Designing a minibinder against 6-carboxy-5,6,7,8-tetrahydropterin synthase

The target was 6-carboxy-5,6,7,8-tetrahydropterin synthase from Macrococcus canis.

Target sequence: MSLDQIQNKTSAYYRQAIDIEVDFQFKTSNRIFFPGNHYKDLVDHSYSFTLTVTSNVDEYGLGIDFFEIRRLYNEHIAPTVNAPIINEVLPHINTTVENLCYFLWQSFDKVLPETVSIQSIVLSENDTHRAILKREYLNNGGLL

Starting binder sequence: METQLEAFMRMFKVKTIEEAERLAERMFRKTKENPFAAKEPYEDYLQVLNAARAKRGLPPVEQ

The two are predicted to dock like this:
């Protein structure tokens, strides 16, 4: 057994998990509802979010490809959140930043490979307001 | 001051009262059919739907 083979088999780097952040943006028009028949309309509004996932590193030191995460988003999620009016594609929910965090989480969970686990989504409505959904909140909420 | 129906038509980019009625009815039905749907959109779409129907001389839809 060569030194390279021994080092490869004993290296902790092949089995350590790592967190990966990927940033996304989408634009849509959004009616947000409040009690008493009040509403706020955001016309052609830009949202940004950060997806944090934990990826297991394989025997070659490779985690999930950033390009693959972005491809999955572009193919499966982007058409919905970039709808001209998001209320038409999500008519059953109040499309607050909080609820959009849950929607994004559920959407990624459906398409990401099982070797990747979602840790958080941070969705910014603007430069000063953002919602953060963390994995620990879902375990405590009983919806997983 | 913009009415709720006028705001709906502007935001959802519908041009006629008939189009507004059909869109509001579709969205109202989708929220009604889902037992976990938020009540605030349900109430808004119902009000818009009935405002559009009133403009066309039609009776309101019940919940």

All the structures and binding effects described here came from computation, and none was measured.

The first step changed the binder's Ala7 to Ser and Lys55 to Glu, and was predicted to be strongly advantageous. In the first helix, alanine had simply rested against the target's Tyr39, whereas serine hydrogen-bonded to both Tyr39 and Arg31. Position 55 made no lasting contact, so the new hydroxyl was the likelier cause. The gain came even though binder Asp44 lost its salt bridge to target Arg31. This design became the parent, the one to build on and compare against.

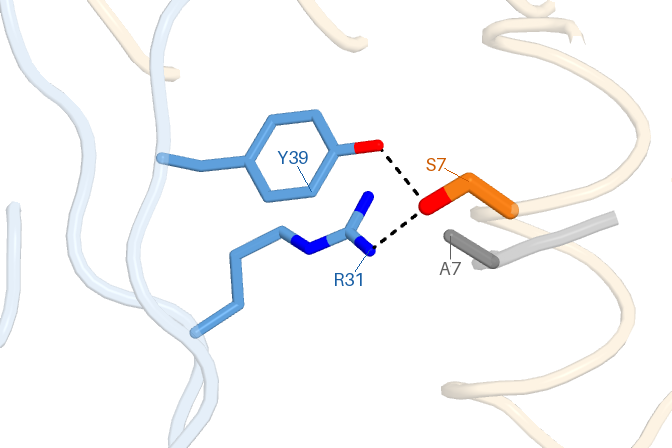
Ala7 to Ser beside target Arg31 and Tyr39, with the old side chain gray, the new one orange and target residues blue. The close-ups each come from a single predicted structure, whose polar contacts are dashed; only those that persist from model to model count as bonds in the text.

Next came Phe8 to Gln and Gln47 to Phe, which gave a far poorer predicted binder. Phe8 had only grazed target Arg31, while Gln47 had a hydrogen bond to target Asn37 that a phenylalanine side chain could not make. The binder could no longer be placed reliably, so the cause stayed uncertain.

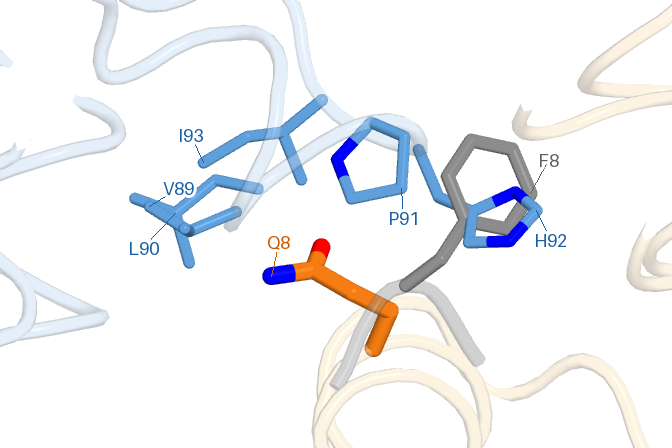
Phe8 to Gln, with the parent overlaid on the new pose near target Val89 through Ile93.

Step three combined Thr31 to His, Lys32 to Arg and Tyr42 to Met, and came out far behind in the prediction. Of the old residues, only Thr31 had reached the target, brushing Pro91 and His92. Histidine may have been too bulky there, but no trustworthy pose emerged to show it.

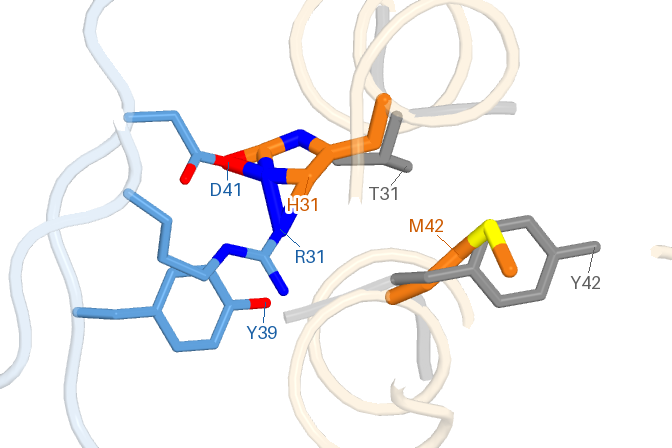
Thr31 to His and Tyr42 to Met, with the parent overlaid on the new pose near target Arg31, Tyr39 and Asp41.

Step four, Asp44 to His in the third helix, was expected to enhance affinity. The parent's aspartate had lain against target Phe33. Histidine kept that contact, packed against the target's Tyr39 and Arg31, and hydrogen-bonded to the arginine. A polar ring probably suited this aromatic patch better than a carboxylate did. Binder Arg26 also gained a salt bridge to target Glu88, and His44 was carried forward.

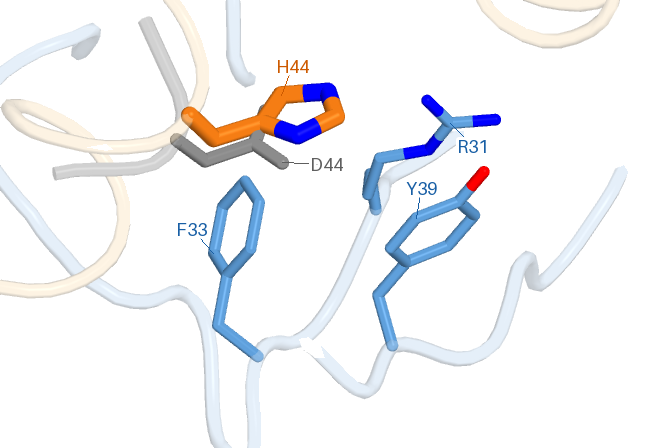
Asp44 to His among target Arg31, Phe33 and Tyr39.

Leu23 to Ala, Tyr42 to Leu and Gln47 to Asn followed, and together were predicted to be damaging. Alanine gave up the leucine's packing against target Glu88, while position 47 still skimmed target Asn37 and position 42 stayed off the interface. Binder Pro41 and Tyr45 also lost contacts, which gains elsewhere apparently did not repay.

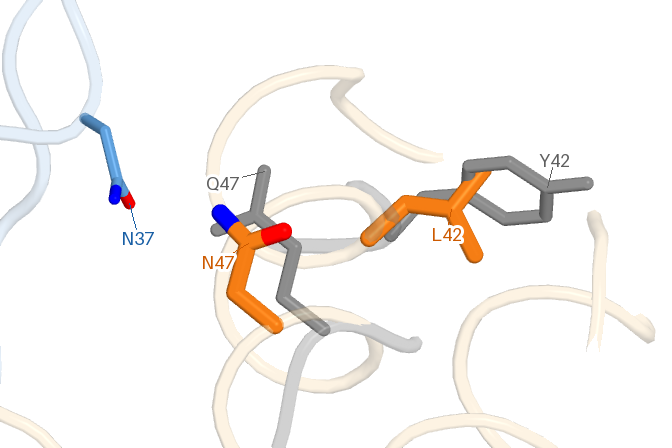
Gln47 to Asn and Tyr42 to Leu, with target Asn37.

In step six, Phe8 to Val and Pro41 to Val were expected to reduce affinity sharply. Pro41, early in the third helix, had sat against target Phe33 and Asn94. Its rigid ring may have shaped that corner, but the new pose was too uncertain to separate the two replacements.

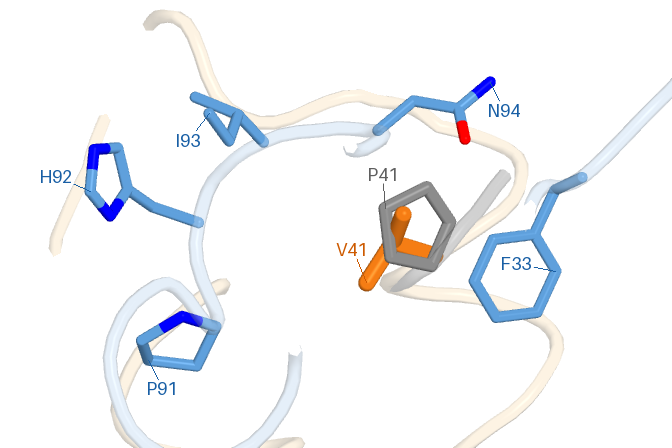
Pro41 to Val, with target Phe33 and Pro91 through Asn94.

Step seven made three replacements, Thr31 to Ala, Glu33 to Ala and Ala38 to Gln, and came out ahead in the prediction. In the binder's loop, residue 38 kept its backbone hydrogen bond to the backbone of target His92. Glutamine reached further across the target, lying against Ile93 and hydrogen-bonding to Asn99 and the backbone of Asn94. This seemed the main benefit, since Ala31 preserved the packing against target Pro91 and His92, and binder position 33 had no steady partner. All three entered the parent.

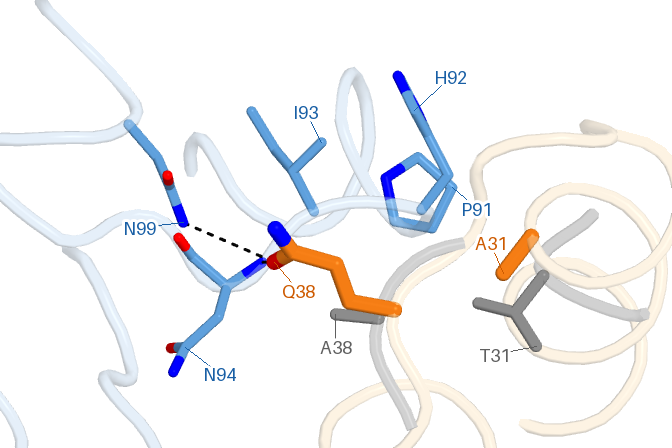
Ala38 to Gln and Thr31 to Ala, with target Pro91 through Asn94 and Asn99.

Pro41 to Arg with Gln47 to Leu then gave a much poorer predicted binder. Arginine retained the proline's contacts and added hydrogen bonds to the target backbone from Pro91 to Ile93. However, binder Ala31 came away from target Pro91 and His92, and position 47 lost its faint touch on target Asn37. Perhaps fitting in the long side chain cost more than the new bonds returned.

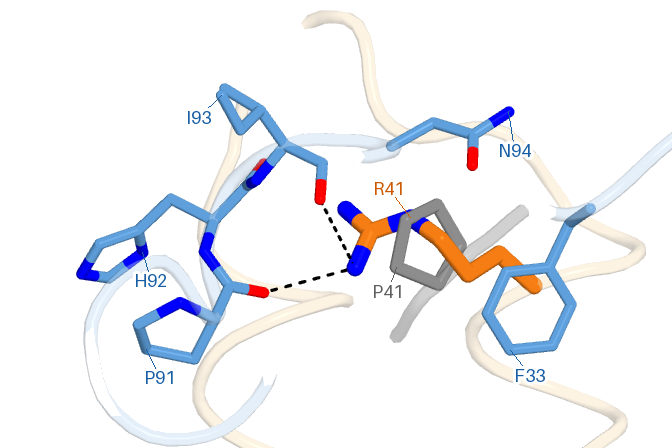
Pro41 to Arg beside target Phe33 and Pro91 through Asn94.

Step nine, Met11 to Trp and Gln47 to His, was expected to reduce affinity. Like methionine, tryptophan covered target Ser29, Asn30, Arg31 and Asp41, and it added Val43, Ile85 and a hydrogen bond to Asn87. Yet the hydrogen bonds from binder Ser7 to target Tyr39 and from binder His44 to target Arg31 disappeared, suggesting that the large ring disturbed its neighbours. His47 made no stable contact.

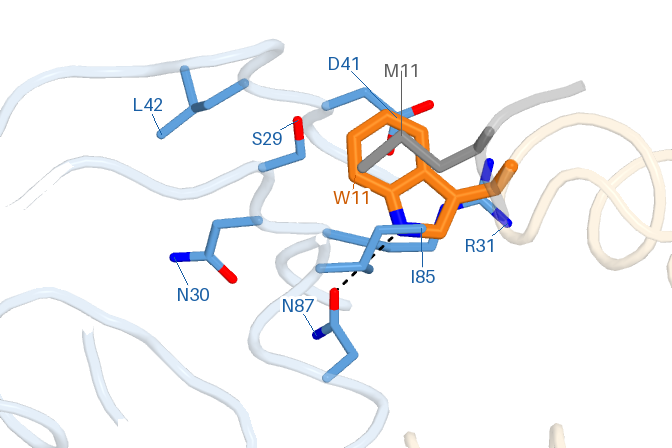
Met11 to Trp, with target Ser29, Asn30, Arg31, Asp41, Ile85 and Asn87.

Phe12 to Leu, Ala31 to His and Gln38 to Thr came next, and were predicted to be severely damaging. Phe12 had spanned target Arg31, Ile85, Asn87 and Glu88, and the other two had held the target loop around His92. With several contact sites altered and no dependable pose, no single replacement could be blamed.

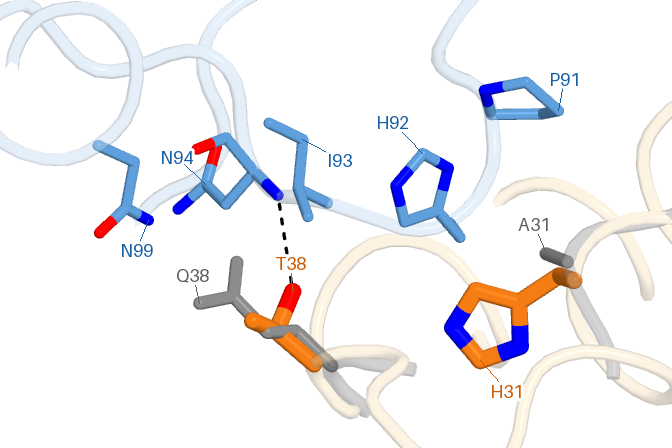
Gln38 to Thr and Ala31 to His, with target Pro91 through Asn94 and Asn99.

Step eleven was Ala31 to Arg alone, and it fell far behind in the prediction. Alanine had tucked against target Pro91 and His92, whereas arginine found no steady contact. This spot on the second helix seemed to have room for alanine or threonine, but little more.

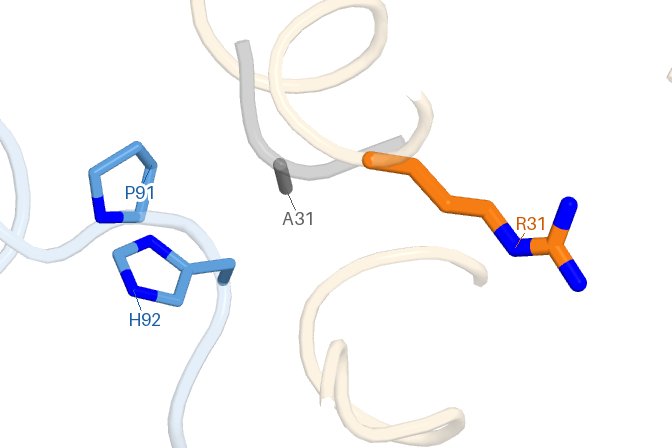
Ala31 to Arg beside target Pro91 and His92.

Met11 to Arg, Phe12 to Tyr and Arg26 to Lys were together expected to reduce affinity greatly. They made two hydrophobic contact residues more polar and altered the salt-bridge partner of target Glu88. Burying polar groups may have been costly, although the complex could not be modelled with confidence.

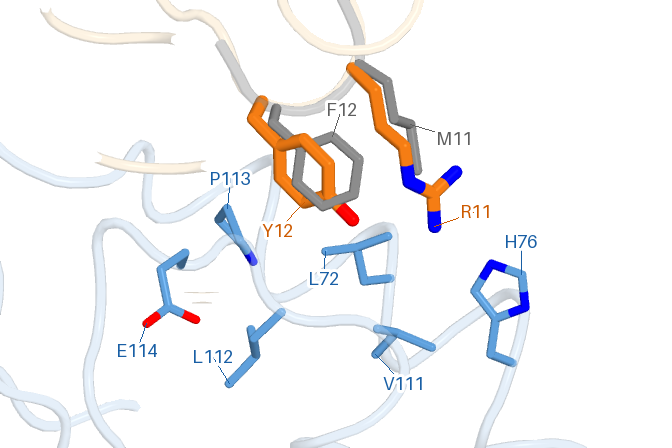
Met11 to Arg and Phe12 to Tyr, with the parent overlaid on the new pose near target Leu72, His76 and Val111 through Glu114.

Step thirteen brought Ser7 to Thr, Phe12 to Ile and Tyr45 to Glu, and yielded a far poorer predicted binder. It removed two aromatic rings, including that of Tyr45, which had leaned on target Phe33 and Pro91, and added bulk beside the hydroxyl at position 7. Any of these could have mattered, and the binder's placement was again unreliable.

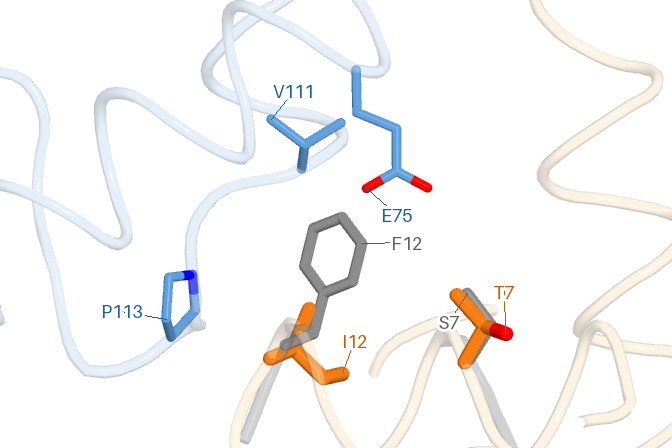
Phe12 to Ile and Ser7 to Thr, with the parent overlaid on the new pose near target Glu75, Val111 and Pro113.

Ser7 to Met with Arg10 to His came out behind in the prediction. Losing Arg10 removed a positive charge near target Arg31, which in principle should have helped. But methionine merely packed against target Tyr39, and the loss of the serine's hydrogen bonds probably outweighed any relief.

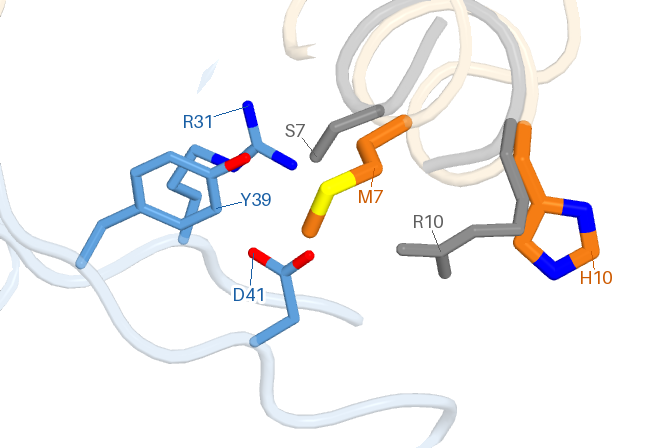
Ser7 to Met and Arg10 to His, with target Arg31, Tyr39 and Asp41.

Step fifteen, Lys30 to Met, was predicted to be tolerated, with essentially no change. Both side chains lay against target Pro91, suggesting that this contact did not need the charge. The parent kept its lysine.

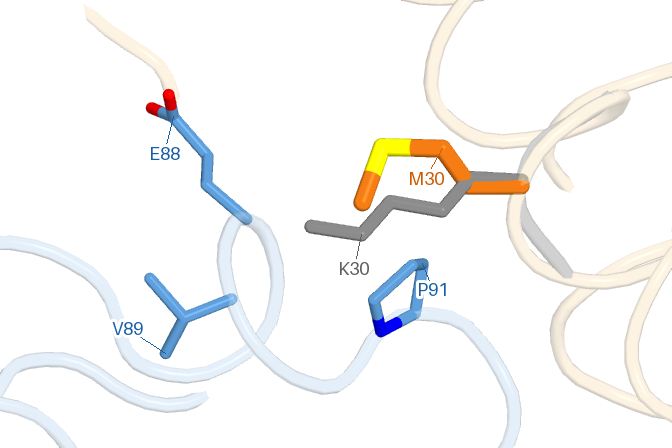
Lys30 to Met beside target Glu88, Val89 and Pro91.

Lys30 to Arg, Asn34 to His and Tyr45 to Met came out about level in the prediction. Arg30 added a hydrogen bond to the backbone of target Glu88, and His34 maintained the packing against target His92. Meanwhile Met45 lost the tyrosine's contacts, and binder Arg26 lost its salt bridge. Gains and losses may have cancelled, and the parent was retained.

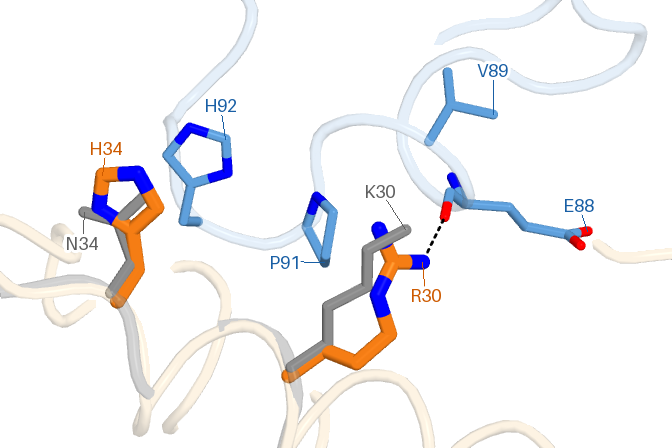
Lys30 to Arg and Asn34 to His, with target Glu88, Val89, Pro91 and His92.

Step seventeen, Gln38 to Leu, was predicted to be damaging. Leucine preserved the backbone bond to target His92 and rested against Asn94, but the hydrogen bonds to the target's Asn94 and Asn99 were gone. As a lone replacement, it supported the idea that glutamine's amide mattered.

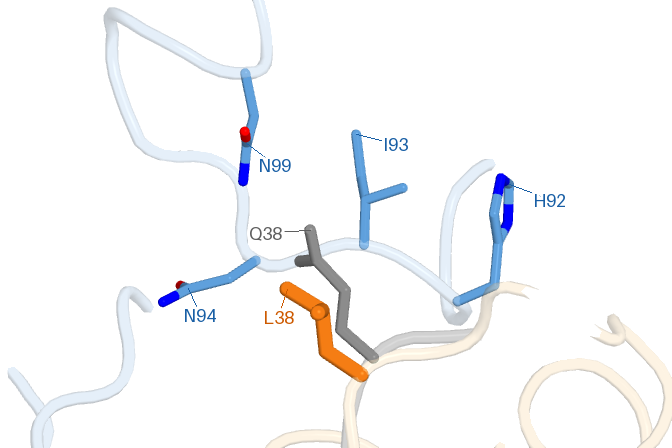
Gln38 to Leu, with target His92, Ile93, Asn94 and Asn99.

Phe8 to Ala, Arg26 to Val and Phe36 to Leu made a poorer predicted binder. Positions 8 and 36 remained at the fringe of the interface, but target Glu88 lost both its salt bridge with Arg26 and its packing with binder Leu23. That was a plausible cause, though the phenylalanines might also have supported the binder's fold.

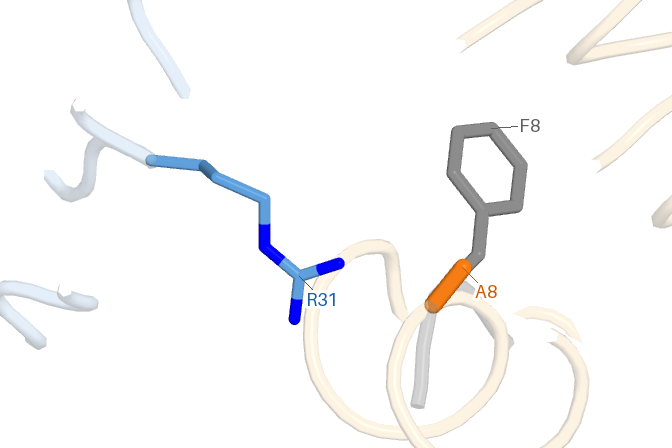
Phe8 to Ala near target Arg31.

The best design overall was therefore the one from step seven, a far better predicted binder than the start, with a confidently modelled interface. It carried Ala7 to Ser, Thr31 to Ala, Glu33 to Ala, Ala38 to Gln, Asp44 to His and Lys55 to Glu.

Final binder sequence: METQLESFMRMFKVKTIEEAERLAERMFRKAKANPFAQKEPYEHYLQVLNAARAERGLPPVEQ

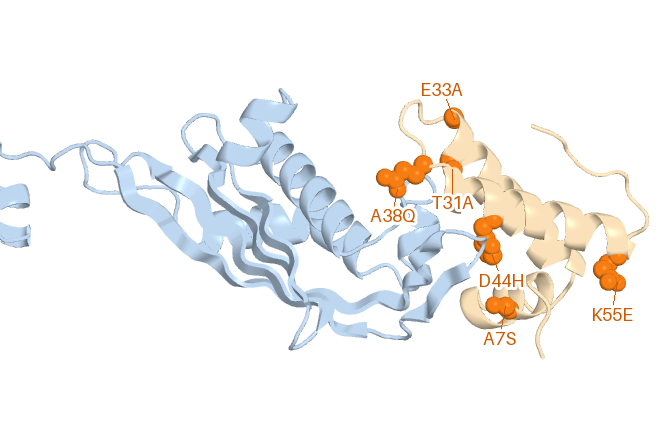
The final complex, with the target pale blue, the binder pale orange and side chains that differ from the start as orange spheres.

What, then, did this target want? Around its Arg31, Phe33 and Tyr39, the predictions favored compact hydrogen-bonding side chains, serine at binder position 7 and histidine at 44, supported by packing from Met11, Phe12 and Pro41. Along the target loop from Pro91 to Asn94, they favored a small residue at binder position 31 and glutamine at 38, while position 30 accepted several long side chains. At target Glu88, they favored keeping the binder's Leu23 and positively charged Arg26.

The clearest things to avoid were arginine at binder position 31 and leucine at 38, each tested alone. Designs with bulkier residues at 11 or 41, or without phenylalanine at 8 or 12, also fared worse, though always alongside other replacements. Extra contacts did not ensure higher predicted affinity when existing ones were lost in exchange.